Fitting a helical minibinder to a Bhargavaea DUF1934 protein

A tyrosine on a strand of the DUF1934 domain-containing protein from Bhargavaea offers a binder both a ring to rest against and a hydroxyl for hydrogen bonding. This protein is our target, and the binder is a 77-residue helical miniprotein. All structures and outcomes here come from comparing computed predictions, not from measurement.

Target sequence: MNGGIQMNIPEEGRAVSIRLVTTVRQPGEKPFRNFIRAEGLLIEKAGRTYLSFEENGDGQEIRTMVRMGHEEGLIMRNGTVSMRLPLVPGEQREGRYGNGGVDLPLTVKTDSVRYEPGSAGRFSAAYDLLSGSETVGTYDVEFTYSEGKA

Starting binder: DEEEERELRRKLRKLMIRLIWLRSKIRHLRSQKVDPSEKKKKKKELAELQKEFREARKEFRELEEELRRARRRREEQ

The predicted pose of the binder on its target:
């Protein structure tokens, strides 16, 4: 449909409050953390579990969908930036980065994923992003969600 | 030719790396709570990074278009 990943999983979701904590490490820079709070959906479809939410931070609208799993995961972003990051521990998988035109490959080297399901749950991952021989950065992400009013 | 495409892809990769970092850092600075004595310095730092982000994004789009044209020329030969 559009130039990115098709995201057509909306009507089966339960409303959740979401927190995303990202620890960003880049060679030669002081590490920092980013915090996002969002309202979104917890979606279960075809044996897979997803979080879906919009990031409203720097004046840019980005829709994020995360497939949460015990053995692997997937982070997808669509909007003014498109990203697809397969998270498979112990492997280097090809991801994508786009800015409305040509997709550029990224390598996703995943150290770990951990998924704690439930009506209040958590998904976390640790991974490196590389582009060719160059390191983009090292990331720790933690998605926490809860059903109902916080 | 092939060398032109490789050079354009190399430039795009460097810009991609920079754009990813800039987006993350700008988000970080916007969310920081600062003492009143540091407010002006942070505002200047944020503005400078935002300017760099806009310039890098513009260059990224221009190079994307150049890459498309170069690929089209090569395929026509």
């Amino acid at each position: 449909m559009n130039g990115g990943i098709q995201m057509n999983i909306p009507e089966e979701g339960r409303a959740v409050s979401i927190r995303l904590v990202t620890t960003v490490r880049q060679p030669g820079e002081k590490p920092f953390r980013n915090f996002i709070r969002a309202e979104g959906l917890l979606i279960e479809k075809a044996g897979r579990t997803y979080l879906s939410f919009e990031e409203n931070g720097d004046g840019q609208e980005i829709r994020t969908m995360v497939r949460m799993g015990h053995e692997e995961g997937l982070i997808m972003r669509n909007g003014t930036v498109s990203m697809r990051l397969p998270l498979v521990p112990g492997e280097q998988r090809e991801g994508r980065y786009g800015n409305g035109g040509v997709d550029l490959p990224l390598t996703v080297k995943t150290d770990s994923v951990r998924y704690e399901p439930g009506s209040a749950g958590r998904f976390s991952a640790a991974y490196d992003l590389l582009s060719g021989s160059e390191t983009v950065g090292t990331y720790d992400v933690e998605f926490t969600y809860s059903e109902g009013k916080a | 030719d092939e060398e032109e495409e490789r050079e354009l892809r190399r430039k795009l990769r460097k810009l991609m790396i920079r754009l990813i970092w800039l987006r993350s850092k700008i988000r970080h600075l916007r969310s920081q709570k600062v003492d009143p004595s540091e407010k002006k310095k942070k505002k200047k730092e944020l503005a400078e990074l935002q300017k760099e982000f806009r310039e890098a994004r513009k260059e990224f789009r221009e190079l994307e278009e150049e890459l498309r044209r170069a690929r089209r020329r090569r395929e026509e030969q």

The tyrosine is Tyr97. From the binder's first helix, Met16 and Ile20 lie against it, while Arg27 pairs with target Glu55 and His28 meets target Phe32. From the second helix, Phe60 and Glu64 reach target Leu104 and Val102, respectively. Each candidate carries changes to the best binder so far, called the parent.

The M16L, W21S, R23Y, H28W form is predicted to grip the target far less tightly. Along the first helix, Tyr23 gains hydrogen bonds to target Glu55 and Arg77, but Leu16 loses target Leu106, Ser21 gives up the tryptophan's packing, and Trp28 drops the bond to target Arg33's backbone. The losses may outweigh the gains, though no single change can be blamed.

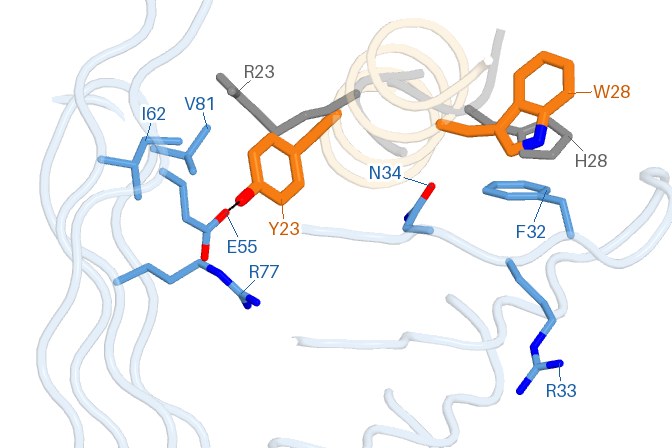
R23Y and H28W near target Phe32, Glu55 and Arg77, with old side chains gray, new ones orange and target residues blue. Only one of the repeated predictions is pictured each time, with dashes for its possible hydrogen bonds; the discussion ignores those that don't recur across predictions.

With S24Y and R68I, predicted binding is essentially unaffected. Tyr24 keeps the serine's contacts and adds target Thr22, Val24 and Tyr139, while Ile68, on the second helix, loses only a glancing contact. More packing does not automatically help, and the parent stays.

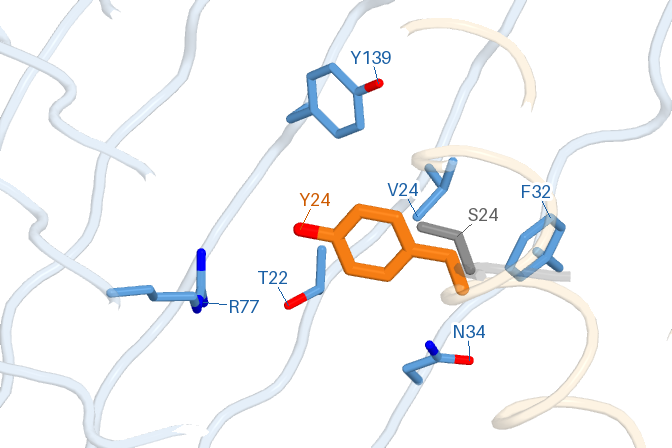
S24Y among target Thr22, Val24, Phe32 and Tyr139.

Set against the parent, L19E with R23L is computed to bind better. Binder Leu19 only grazed target Tyr97, whereas Glu19 rests on it and hydrogen-bonds to both it and target Asn99. Leu23 replaces a loosely placed arginine and settles on target Val81. Matching polar to polar and nonpolar to nonpolar plausibly explains the gain, and both changes are carried forward.

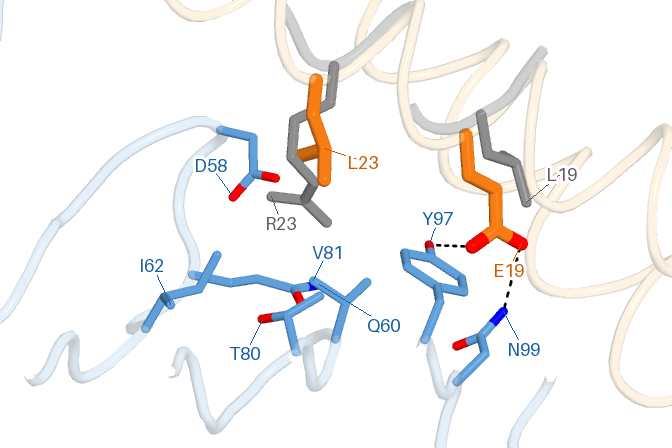
L19E and R23L beside target Val81, Tyr97 and Asn99.

The modelled interaction of the L12F, F60M candidate loses strength against the new parent. Phe12 finds target Val102, but Met60 gives up target Leu104 and scarcely reaches Asn99. Binder Met16 and Ile20 also lose target Leu106, suggesting a disturbed hydrophobic patch. Neither change is kept.

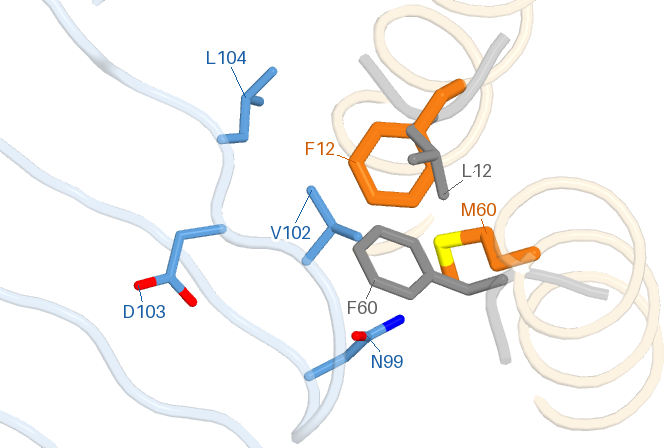
L12F and F60M around target Asn99, Val102 and Leu104.

The F60H, E64V candidate is expected to be about as good a binder as the parent, which stays. On the second helix, His60 lies against target Tyr97 and Asn99. Val64 still touches target Val102 without the glutamate's hydrogen bond to its backbone, so that bond looks dispensable.

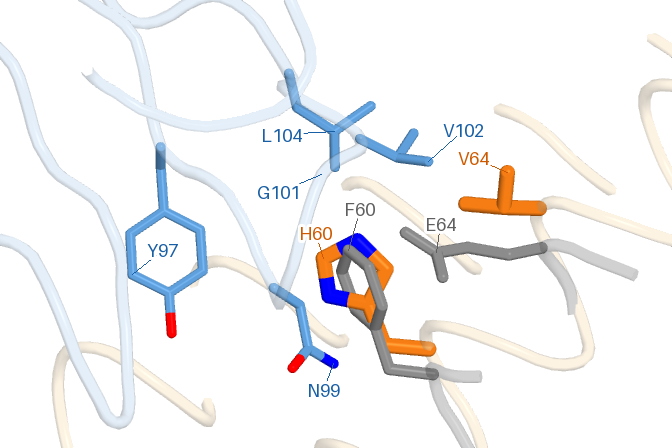
F60H and E64V by target Tyr97, Asn99 and Val102.

The I20M, I26T form is predicted to hold the target less tightly and is set aside. Met20 trades target Leu106 for Met83, and Thr26 loses the isoleucine's contact with target Asp58. Branched isoleucine may fit position 20 better than flexible methionine, although either change could be responsible.

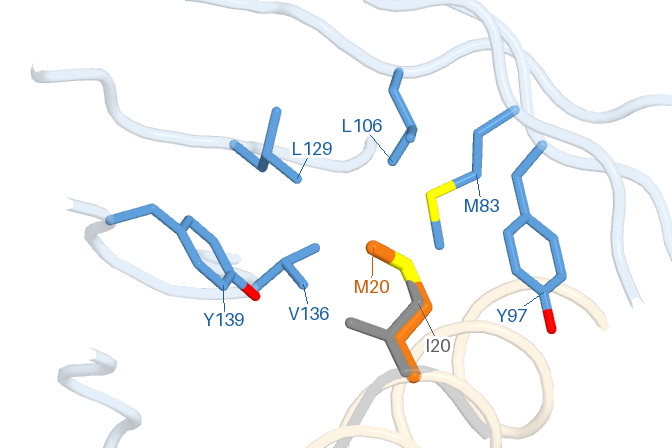
I20M among target Met83, Tyr97, Leu106 and Val136.

With I20Y and R27Y, predicted binding suffers, and the parent stands. Tyr20 leaves target Tyr97 and Leu106 for Met83, Leu129 and Tyr139, perhaps because the ring cannot sit where isoleucine did. Tyr27 replaces the salt bridge to target Glu55 with a neutral hydrogen bond.

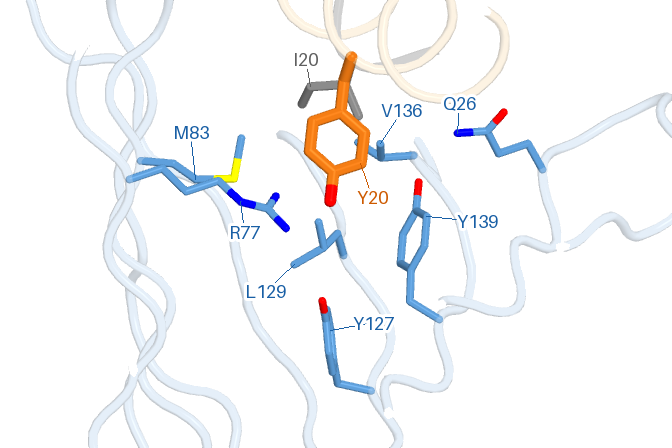
I20Y near target Met83, Leu129, Val136 and Tyr139.

Compared with the parent, R30A with R57A is computed to be roughly equivalent and is not adopted. The alanines largely surrender binder Arg30's contact with target Gly57 and Asp58, and binder Arg57's bonds to target Thr80 and Asn99. New contacts, including binder Phe53 on target Val81, may compensate.

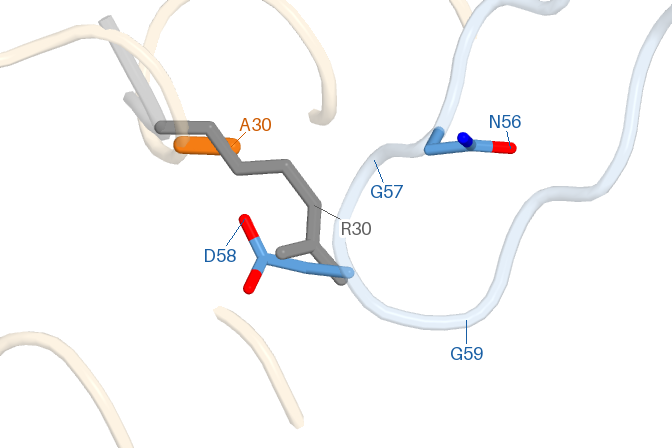
R30A beside target Gly57 and Asp58.

The modelled interaction of the E19Q, E64R candidate keeps about the parent's strength without displacing it. Gln19 reproduces the glutamate's bonds to target Tyr97 and Asn99, suggesting that hydrogen bonding matters more here than charge. Arg64 keeps target Val102 but loses the backbone bond.

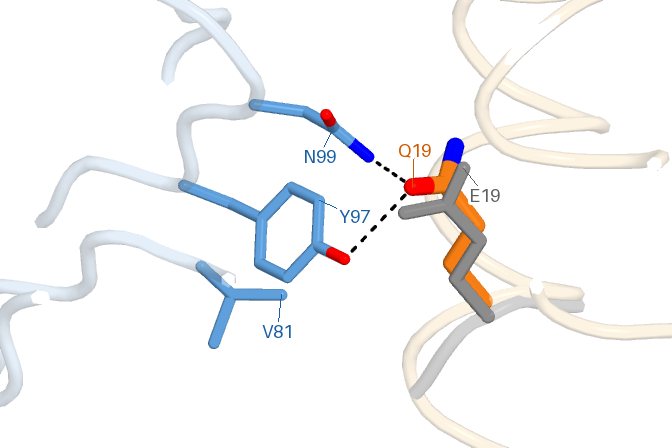
E19Q with target Val81, Tyr97 and Asn99.

The L23Q, E64L candidate is expected to bind about as well as the parent, so it is not carried forward. Gln23 exchanges packing on target Val81 for a hydrogen bond to Tyr97, possibly an even trade. Leu64 retains nonpolar contact with target Val102.

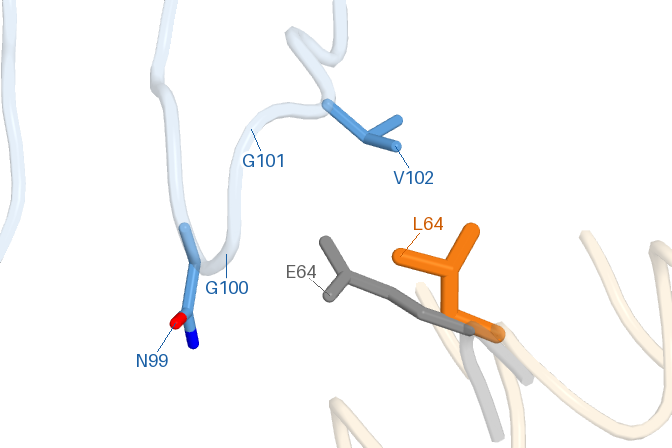
E64L along the target loop from Asn99 to Val102.

The R27Y, H28L form is predicted to grip far less tightly and is dropped. This time Tyr27 loses target Glu55 altogether and merely brushes Ile62. Leu28 still meets target Phe32, but its side chain cannot bond to target Arg33's backbone. Removing neighbouring polar anchors together may be costly, and binder Ile20 also slips off target Leu106.

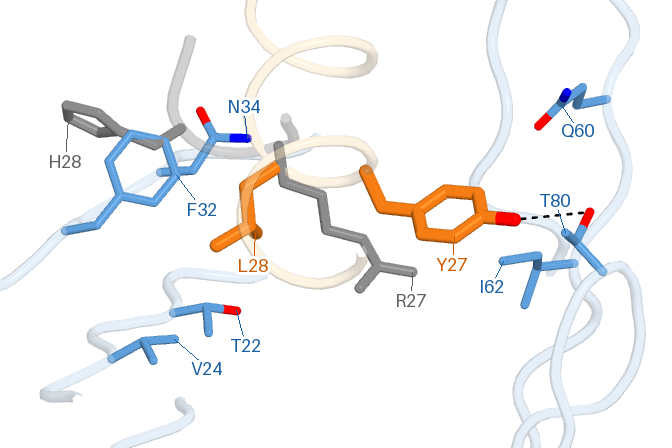
R27Y and H28L near target Phe32, Asn34 and Ile62.

With R30K and R57G, computed binding hardly moves, and the parent remains. Lys30 only skims target Gly57 and Asp58, and Gly57 in the binder sheds the arginine's bonds to target Thr80 and Asn99. Binder Arg61 now bonds to that asparagine, perhaps standing in.

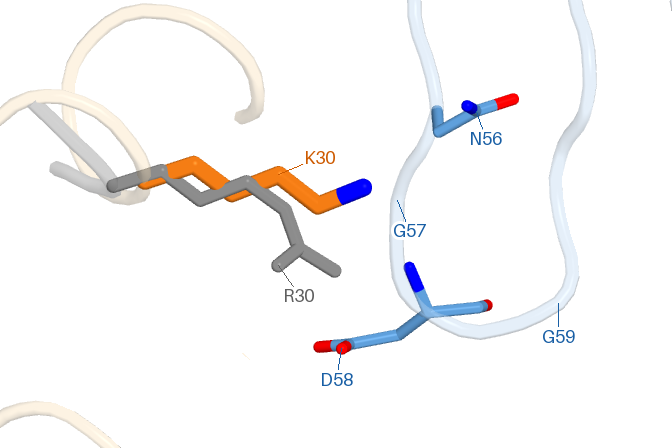
R30K beside target Gly57 and Asp58.

Set against the parent, K14T with R27Q comes out about level in predicted binding and is not kept. Thr14 forfeits a salt bridge to target Glu134. Gln27 stays on target Asn34, hydrogen-bonds to Glu55, and removes a positive charge near target Arg77. Less repulsion may offset the lost charge pairing.

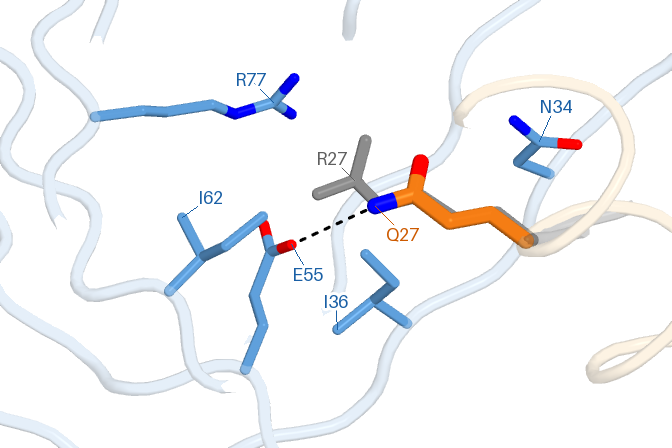
R27Q among target Asn34, Glu55 and Arg77.

The modelled interaction of the R30W, S31K candidate roughly matches the parent's, so the parent stays. Trp30 covers target Gly57 and Asp58 as arginine did, adding a bond to the glycine's backbone, while Lys31 mostly loses the serine's contact with target Phe35. This end of the first helix appears permissive.

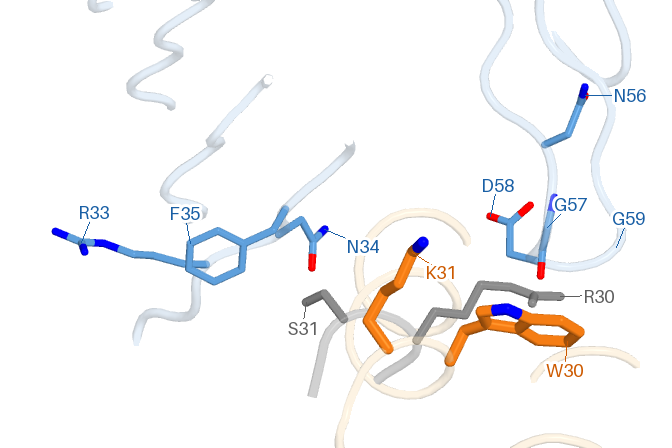
R30W and S31K by target Phe35, Gly57 and Asp58.

The H28N, R30K, F60S, E64G candidate is expected to be a better binder and becomes the parent. Lys30 now forms a salt bridge with target Asp58, and Ser60 swaps aromatic packing for a hydrogen bond to target Asn99. Asn28 keeps target Phe32 but loses the Arg33 bond, and Gly64 nearly lets go of target Val102. Elsewhere, binder Arg13 gains target Leu104 and a bond to Ser131's backbone. Smaller side chains may let the helices settle differently, but the credit belongs to the set, especially as R30K brought no gain alongside R57G.

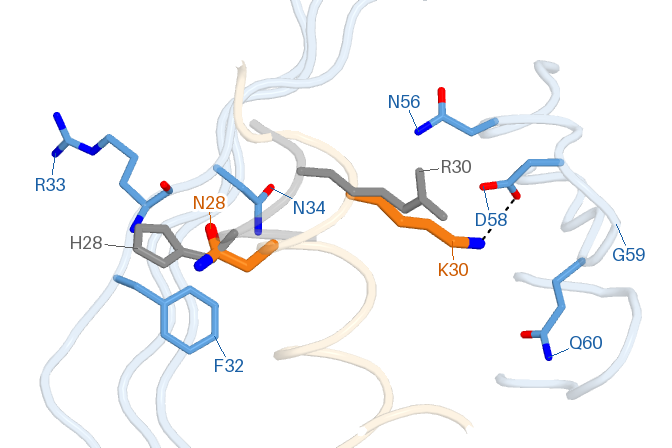
H28N and R30K near target Phe32, Arg33 and Asp58.

The R13P, E19R, K25R, R27I form is predicted to grip far less tightly, and it sits in a different pose. Pro13 loses the bonds to target Ser131, and Arg19 those to target Tyr97 and Asn99. Arg25 and Ile27 lose the salt bridges to target Glu29 and Glu55, respectively. Proline may also distort the first helix, but the shifted pose obscures individual effects.

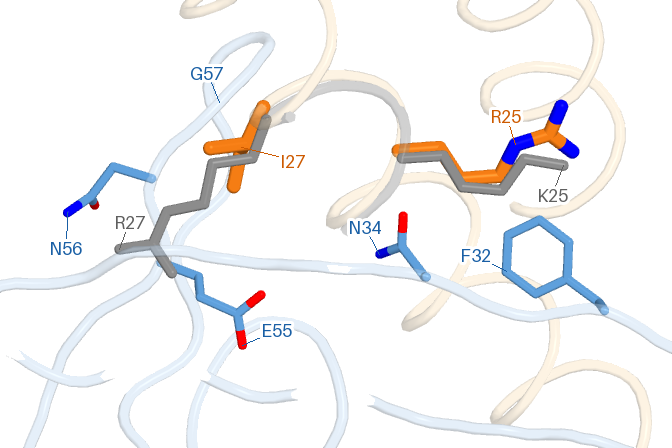
K25R and R27I near target Phe32, Glu55 and Asn56, with the old binder laid onto the new pose.

The best design overall carries L19E, R23L, H28N, R30K, F60S and E64G. It is predicted to bind far better than the start, with a confidently modelled interface.

Final binder: DEEEERELRRKLRKLMIREIWLLSKIRNLKSQKVDPSEKKKKKKELAELQKEFREARKESRELGEELRRARRRREEQ

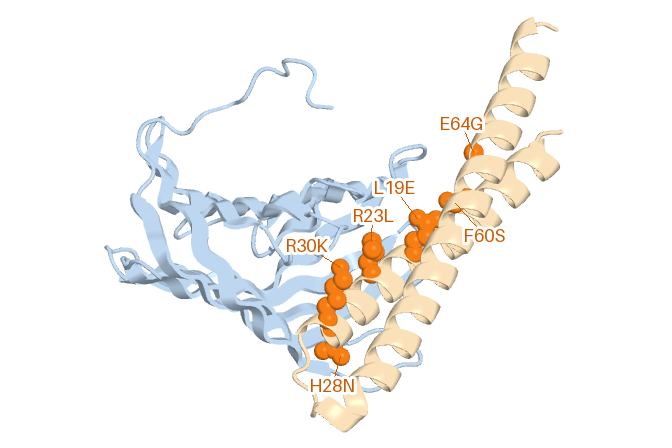
The final complex, with the target pale blue, the binder pale orange and side chains that differ from the start as orange spheres.

The predictions favor a hydrophobic centre, with binder Met16, Ile17 and Ile20 covering target Tyr97, Leu104, Leu106 and Val136, and binder Trp21 against target Gln26 and Pro27. Beside it, they favor glutamate or glutamine at binder position 19 to hydrogen-bond with target Tyr97 and Asn99, leucine or glutamine at 23, and arginine or glutamine at 27 to reach target Glu55. Binder Asn28, Lys30, Ser60 and Gly64 are favored as a group, with Arg13 engaging target Ser131, although positions 30, 57 and 64 accept varied side chains.

What to avoid is less certain, because changes always came in combination. The predictions lean against methionine or tyrosine at binder position 20, tyrosine or isoleucine at 27, large nonpolar residues at 28, and proline in the first helix. A recurring warning sign is binder Ile20 losing target Leu106, so the predictions favor preserving that fit while adding polar contacts around it.